Antibody Fv design against a Nocardia DUF732 domain-containing protein

Target, possibly a single domain of the protein: EAPERPQPVPTEAVPPADTSGLSAKDKRFLDELAKQGITPSTPDIALSIGAYVCQGTAAGASDQDLMTFVNAMAGSDPSFDPSKMPVEKAGQIYITTARATYCQ

Starting Fv: VH: QVQLQQSGAELVKPGASVKLSCKASGYTSDSDIINWVRQRPEQGLEWIGWIALGKGKTQYNEKFKGKATLTTDTSSSTAYMQLSRLTSEDSAVYFCARIYFGINEFYWGQGTLVTVSA VL: DIVMTQSPATLSVTPGDRVSLSCRASQSIGMLLHWYQQKSHESPRLLIKYMFFLDSGIPSRFSGSGSGSDFTLSINSVEPEDVGVYYCQNTLQYPFTFGAGTKLELK

This is the structural model for those sequences.
């Protein structure tokens, strides 16, 4: 038997059609982050960082332009432990990993 | 301080086109994007699309494809929006804004009123 | 399109009240939600970016919270200058839709 997965919270009184869990792309991104030592407290935090990186990359942002907010978002994760990894390293892993997997 | 300065109000006839401008002052950046947003009278905000100032890449709300065309002039840090085949339903205030970017700055222009009247 | 549903449509308050404004996305948008304030005859102003990051110069009485598809803007002690319309915006998925707004007005 498998443990329960987090379910998307229904919106309003009428649930949207989206009742799915993570896509294959989402899972690949999360798996690759885990290999690099990043285990987000929820998938939503990591997927949000990934989407930010992809949108900034599409607009031509450099790593430096992205790092300020990526570091802030990564560091705000309750599971982030700065004694195990500097936030700047986590931010760079997020950027590099997102570009290699989540942004296609 | 960084500001977005929009062109002045437009009064035009149905069927016409108008080109609105949004000039960024204070700096230029390849990563800056300029969003365009419509607010019709007594209504909320509608996202039209964005354009990257440096490279001119665009994204459009499908609702506005064919109505709005976004361009840039990199040398003057100016974004433009051309609105085509105007009808009275296009009468609105049109804002430009930095809503998303890799640099942590978000600003709105003052808006340009477009009135389409016979 | 992601539908952003704001409630209530209008909120009448007295200065000093603690208030909460709701924004609900039709599907999860993670942290990619912005909150804006628009005062009468003005451009919108960013209040909170990416769900809970307060923009520079915004008073600390404003705060944001949420979980993927349910978001809250809180004002812990309303001031008279807070009158206006508050909008949330999805920035995860195109088109970057706004909610219809919550009008905050003084009683």
């Amino acid at each position: 038997e498998a443990p329960e997965r987090p379910q998307p919270v229904p919106t309003e009184a009428v649930p949207p059609a989206d009742t799915s869990g993570l896509s294959a792309k989402d899972k690949r991104f999360l798996d690759e982050l885990a290999k690099q030592g990043i285990t987000p407290s929820t998938p939503d935090i990591a997927l949000s960082i990934g989407a930010y990186v992809c949108q900034g990359t599409a607009a031509g942002a450099s790593d430096q332009d992205l790092m300020t907010f990526v570091n802030a978002m990564a560091g705000s994760d309750p599971s982030f432990d700065p004694s195990k990894m500097p936030v700047e390293k986590a931010g760079q892993i997020y950027i590099t990993t997102a570009r290699a997997t989540y942004c296609q | 301080q960084v500001q977005l300065q929009q062109s002045g109000a437009e009064l035009v006839k149905p069927g016409a086109s108008v080109k609105l401008s949004c000039k960024a002052s204070g700096y230029t950046s390849d990563s800056d994007i300029i969003n365009w947003v419509r607010q019709r009278p007594e209504q909320g905000l509608e996202w039209i699309g964005w354009i990257a100032l440096g490279k001119g890449k665009t994204q459009y709300n499908e609702k506005f494809k064919g109505k709005a065309t976004l361009t840039t002039d990199t040398s003057s840090s100016t974004a433009y929006m051309q609105l085509s085949r105007l009808t009275s339903e296009d009468s609105a205030v049109y804002f430009c804004a930095r809503i998303y970017f890799g640099i942590n700055e978000f600003y709105w222009g003052q808006g340009t009123l477009v009135t389409v009247s016979a | 399109d992601i539908v952003m549903t704001q409630s209530p449509a209008t909120l009448s308050v007295t200065p000093g009240d603690r208030v909460s404004l709701s924004c609900r996305a039709s599907q999860s948008i993670g942290m990619l939600l912005h909150w804006y304030q628009q005062k009468s005859h003005e451009s919108p102003r960013l209040l909170i970016k990416y769900m809970f990051f307060l923009d520079s110069g915004i008073p600390s009485r404003f705060s944001g919270s949420g979980s993927g598809s349910d978001f809250t803007l809180s004002i812990n002690s309303v001031e008279p200058e807070d009158v206006g319309v508050y909008y949330c915006q999805n920035t995860l998925q195109y088109p970057f839709t706004f909610g219809a707004g919550t009008k905050l007005e003084l009683k």

The site was mostly helical, centred on target residues D44 to A61 and D65 to S76. It offered small side chains such as S48, A51 and A59, the aromatic Y52 and F69, and the polar Q55 and D65. HC and LC denote the binder's heavy and light chains, and numbering is sequential along each chain. Binding was never measured; all structures and outcomes here came from a computational model.

The first trial changed L to V at position 92 of the LC, in CDR-L3, where the leucine's backbone hydrogen-bonded to target Q55. The edit was predicted to weaken binding relative to the starting design, and the variant could not be placed reliably. Valine has the same backbone groups, so its branching close to the main chain may have disturbed the loop.

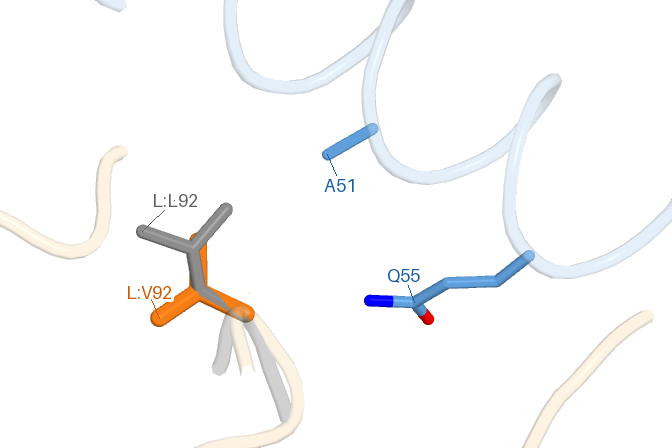
LC L92V beside target A51 and Q55, with the old side chain gray, the new one orange and target residues blue. These views use one predicted model apiece and draw its polar contacts as dashes; a bond that most other predictions lack is treated as absent in the text.

Next came Y to W at position 50 of the LC. This CDR-L2 tyrosine lay against target Y52 and F69. Predicted binding weakened, and the complex had no dependable arrangement. The larger indole may have fitted poorly against the two target rings.

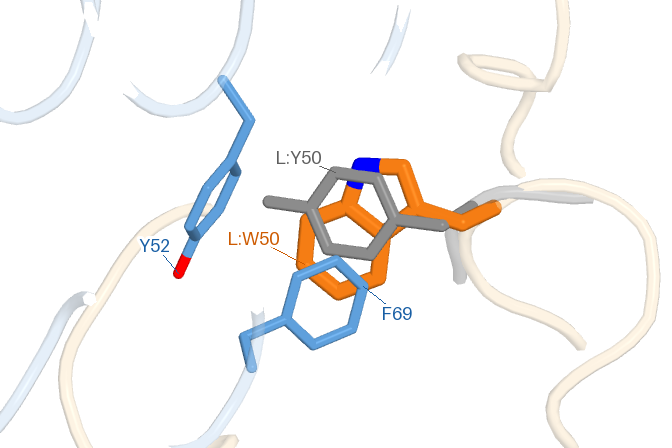
LC Y50W with target Y52 and F69.

The third trial changed F to N at position 96 of the LC, a CDR-L3 residue that only grazed target Q55. Binding was predicted to stay about the same, and the edit was not kept. Asparagine made no consistent contact, and the ring had probably contributed little.

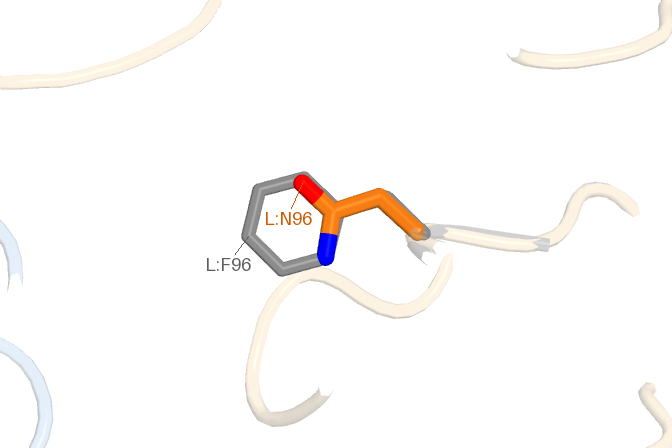
LC F96N, with no target residue near enough to draw.

In CDR-L1, an edit of L to R at position 32 of the LC replaced a leucine resting on target S48 and A51. It was predicted to weaken binding. The variant's placement was uncertain, but a long, charged side chain was plausibly a poor match for this small, uncharged patch.

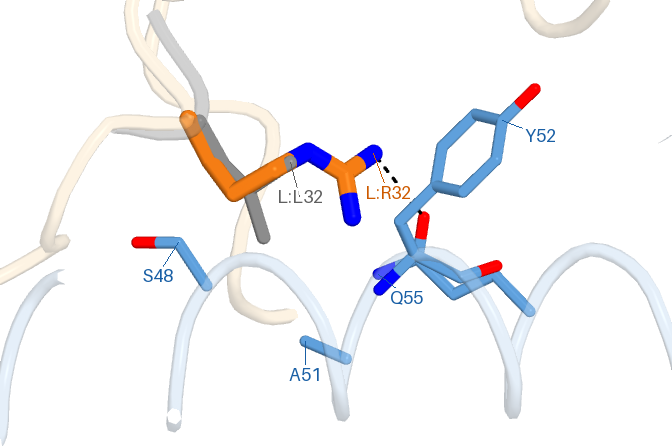
LC L32R with target S48, A51, Y52 and Q55.

The fifth trial changed Q to Y at position 27 of the LC, also in CDR-L1, where glutamine had no lasting contact with the target. The model showed little change in binding, so glutamine stayed. The tyrosine merely brushed target G21, apparently too lightly to matter.

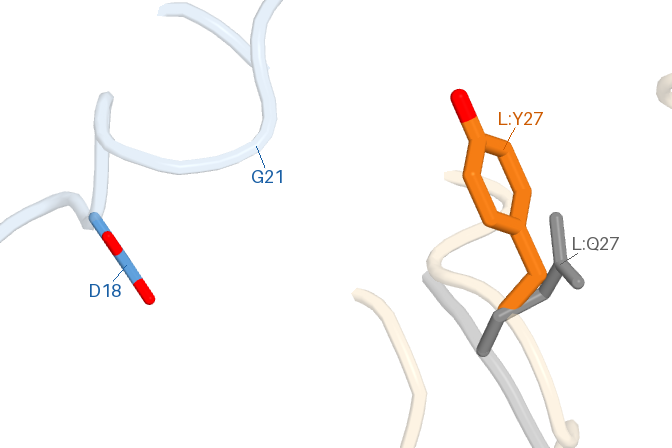
LC Q27Y with target D18 and G21.

In CDR-H1, D to L at position 30 of the HC removed an aspartate that just reached target A59. Predicted binding was essentially unchanged, and the starting design remained the best design so far. Leucine found no regular partner, which suggested a position at the margin of the interface.

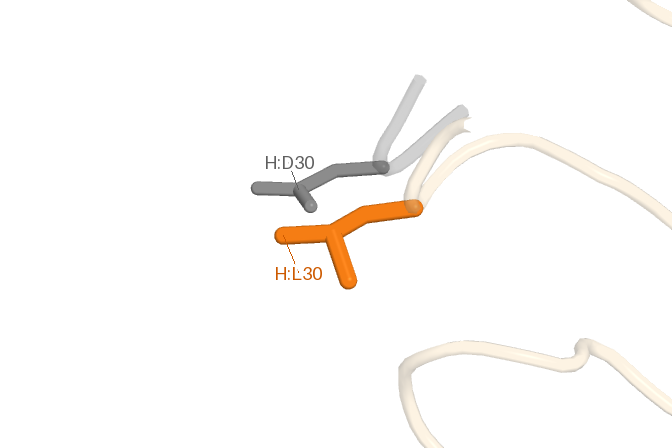
HC D30L, with no target residue within drawing range.

The seventh trial changed N to V at position 104 of the HC, where the CDR-H3 asparagine sat against target F69. This was predicted to strengthen binding, and the edit was carried forward. Valine touched both Y52 and F69 of the target, and a nonpolar side chain probably suited those rings better than an amide. Elsewhere, HC G102 gained a backbone-to-backbone hydrogen bond with target D65, while LC K49 lost contact with target F69.

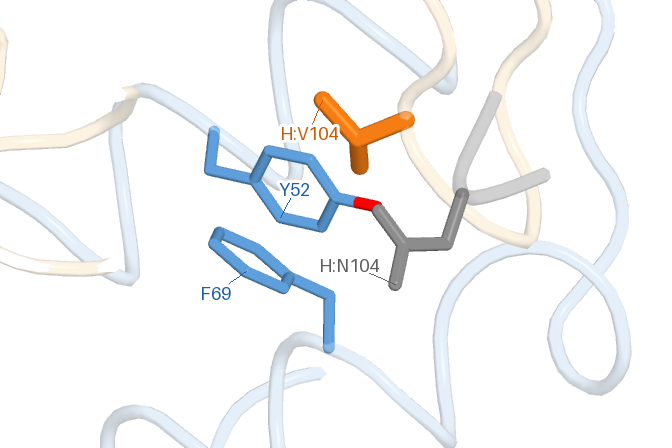
HC N104V with target Y52 and F69.

An edit of K to N at position 57 of the HC followed, at a CDR-H2 lysine that leaned on target A58. Predicted binding was level with the best design so far, and lysine was retained. Asparagine hydrogen-bonded to the backbone of target A58, seemingly an even trade for the packing it replaced.

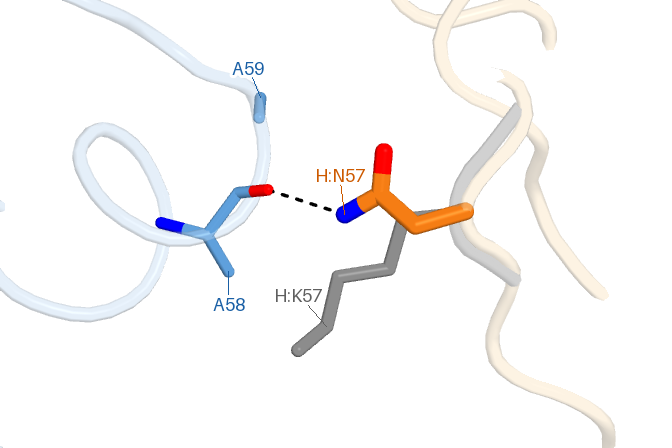
HC K57N with target A58 and A59.

The ninth trial changed S to T at position 31 of the HC. This CDR-H1 serine sat against target A61 and, in the starting design, had also hydrogen-bonded to target D65. The edit was predicted to weaken binding greatly, and no trustworthy placement emerged. Threonine keeps the hydroxyl, so its extra methyl group may have crowded a tight spot.

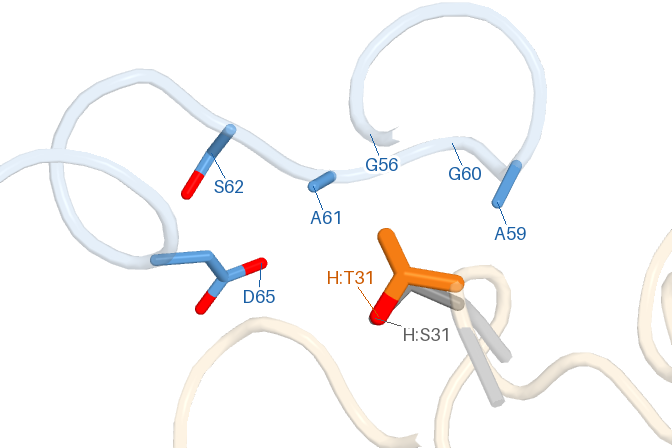
HC S31T near target A59, G60, A61 and D65.

The same serine, beside target A61, was then changed from S to W at position 31 of the HC. Predicted binding weakened, though less than with threonine. Tryptophan lay against target G60, A61 and D65 and hydrogen-bonded to D65, so the contacts did not explain the loss. Both results were consistent with a preference for a small residue, although size alone could not account for threonine faring worse.

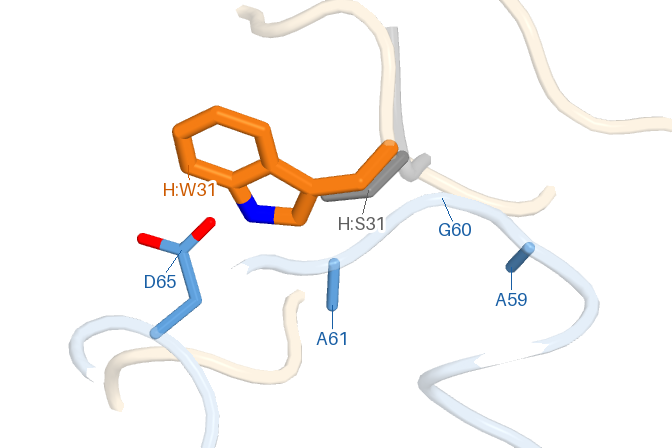
HC S31W with target A59, G60, A61 and D65.

The eleventh trial changed L to M at position 32 of the LC, returning to the leucine on target S48 and A51. The model predicted stronger binding, and the variant became the best design so far. Methionine kept both contacts and also reached target Y52. Its flexible chain probably followed the helix surface better than leucine, without bringing arginine's charge.

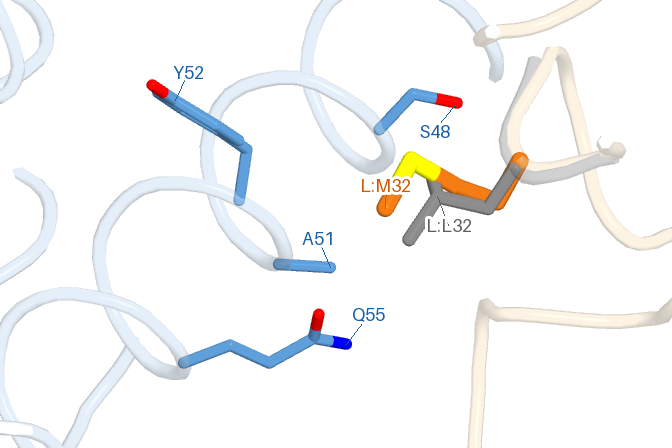
LC L32M with target S48, A51, Y52 and Q55.

Nearby in CDR-L1, I to V at position 29 of the LC shortened a residue that only skimmed target S48. A large weakening of binding was predicted. Valine skimmed the same serine, but two backbone hydrogen bonds disappeared, from HC F101 to target Y52 and from LC L92 to target Q55. The isoleucine may have supported the binder's loops from within.

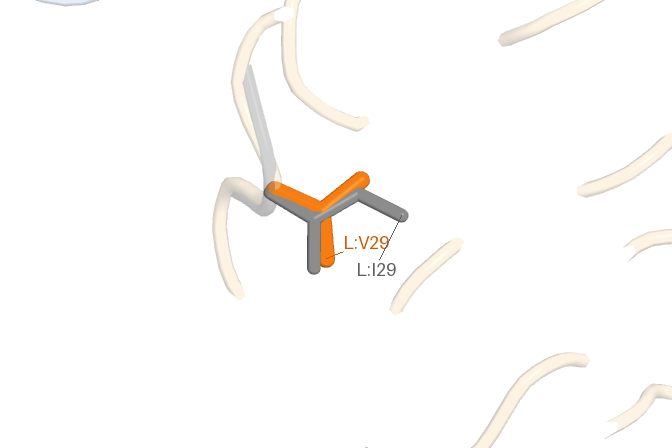
LC I29V, with no target residue close enough to show.

The thirteenth trial changed M to T at position 32 of the LC, where methionine covered target S48, A51 and Y52. It was predicted to weaken binding, so methionine stayed. Of those three, threonine touched only S48. LC F96 settled against target Q55, but HC G102 lost its hydrogen bond to target D65. Threonine was probably too short and polar, which fitted a preference for a long, uncharged side chain.

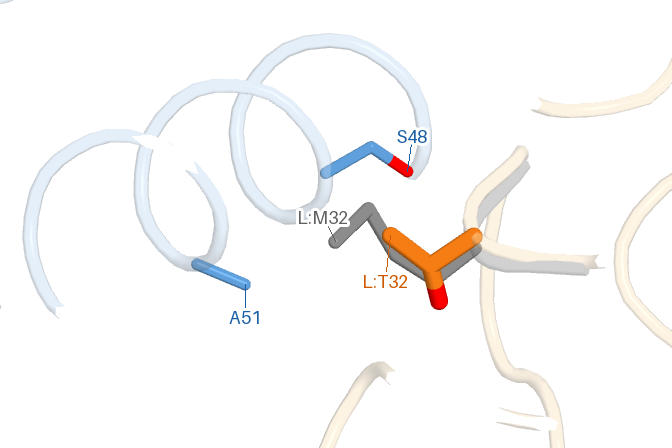
LC M32T with target S48 and A51.

In CDR-H3, F to G at position 101 of the HC removed a ring lying across target Y52, Q55, G56 and A59; the residue's backbone also hydrogen-bonded to Y52. Predicted binding weakened sharply, and the model could not position the variant with confidence. Glycine probably left a gap over the helix and made the loop more flexible.

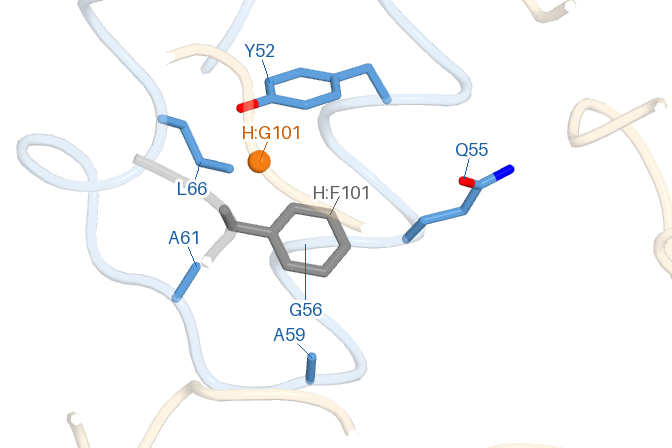
HC F101G near target Y52, Q55, G56 and A59.

The fifteenth trial changed G to L at position 30 of the LC, a CDR-L1 glycine in faint contact with target D44 and S48. The edit was predicted to strengthen binding and was kept. Leucine rested on target D44, L47 and S48, and LC M31 gained contact with target I45. Meanwhile HC F101 lost its packing on target Q55, LC M31 on target M73, and LC F52 on target S76. Covering more of the helix likely outweighed those losses.

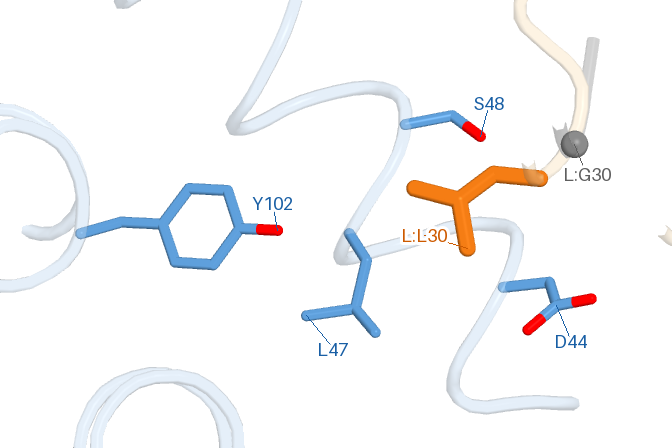
LC G30L with target D44, L47, S48 and Y102.

That variant was the best overall, combining HC N104V, LC L32M and LC G30L. It was predicted to bind far more strongly than the starting design, and its interface was modelled with confidence.

Final Fv: VH: QVQLQQSGAELVKPGASVKLSCKASGYTSDSDIINWVRQRPEQGLEWIGWIALGKGKTQYNEKFKGKATLTTDTSSSTAYMQLSRLTSEDSAVYFCARIYFGIVEFYWGQGTLVTVSA VL: DIVMTQSPATLSVTPGDRVSLSCRASQSILMMLHWYQQKSHESPRLLIKYMFFLDSGIPSRFSGSGSGSDFTLSINSVEPEDVGVYYCQNTLQYPFTFGAGTKLELK

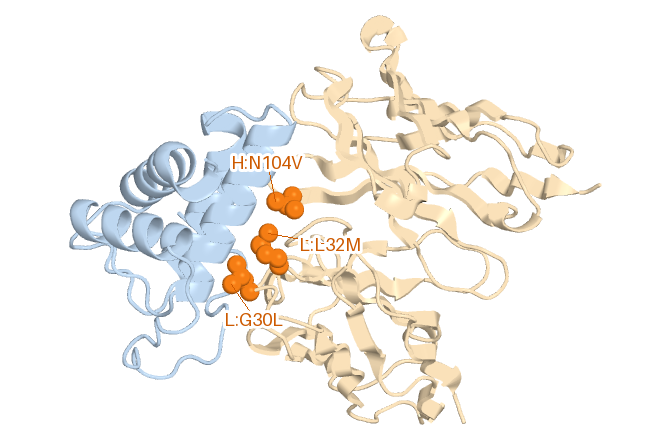
The whole final complex, with the target pale blue, the binder pale orange and side chains that differ from the start as orange spheres.

Overall, the predictions favored nonpolar side chains fitted to the target's helices: leucine at LC 30 over target D44, L47 and S48, flexible methionine at LC 32 over target S48 and A51, and valine at HC 104 against target Y52 and F69. They also favored keeping phenylalanine at HC 101 on target Y52 and G56, tyrosine at LC 50 on target F69, a small serine at HC 31 by target A61 and D65, isoleucine at LC 29 and leucine at LC 92. Backbone hydrogen bonds ran from LC M31 to target S48, from LC T91 and L92 to target Q55, and from HC G102 to target D65. HC W50 and LC F53 added aromatic packing but were not tested.

The predictions argued against charged or short polar residues at LC 32, larger residues at HC 31 or LC 50, loss of the HC 101 ring, and even trimming LC 29 or LC 92 to valine. The edits tried at LC 27, LC 96, HC 30 and HC 57 made little predicted difference.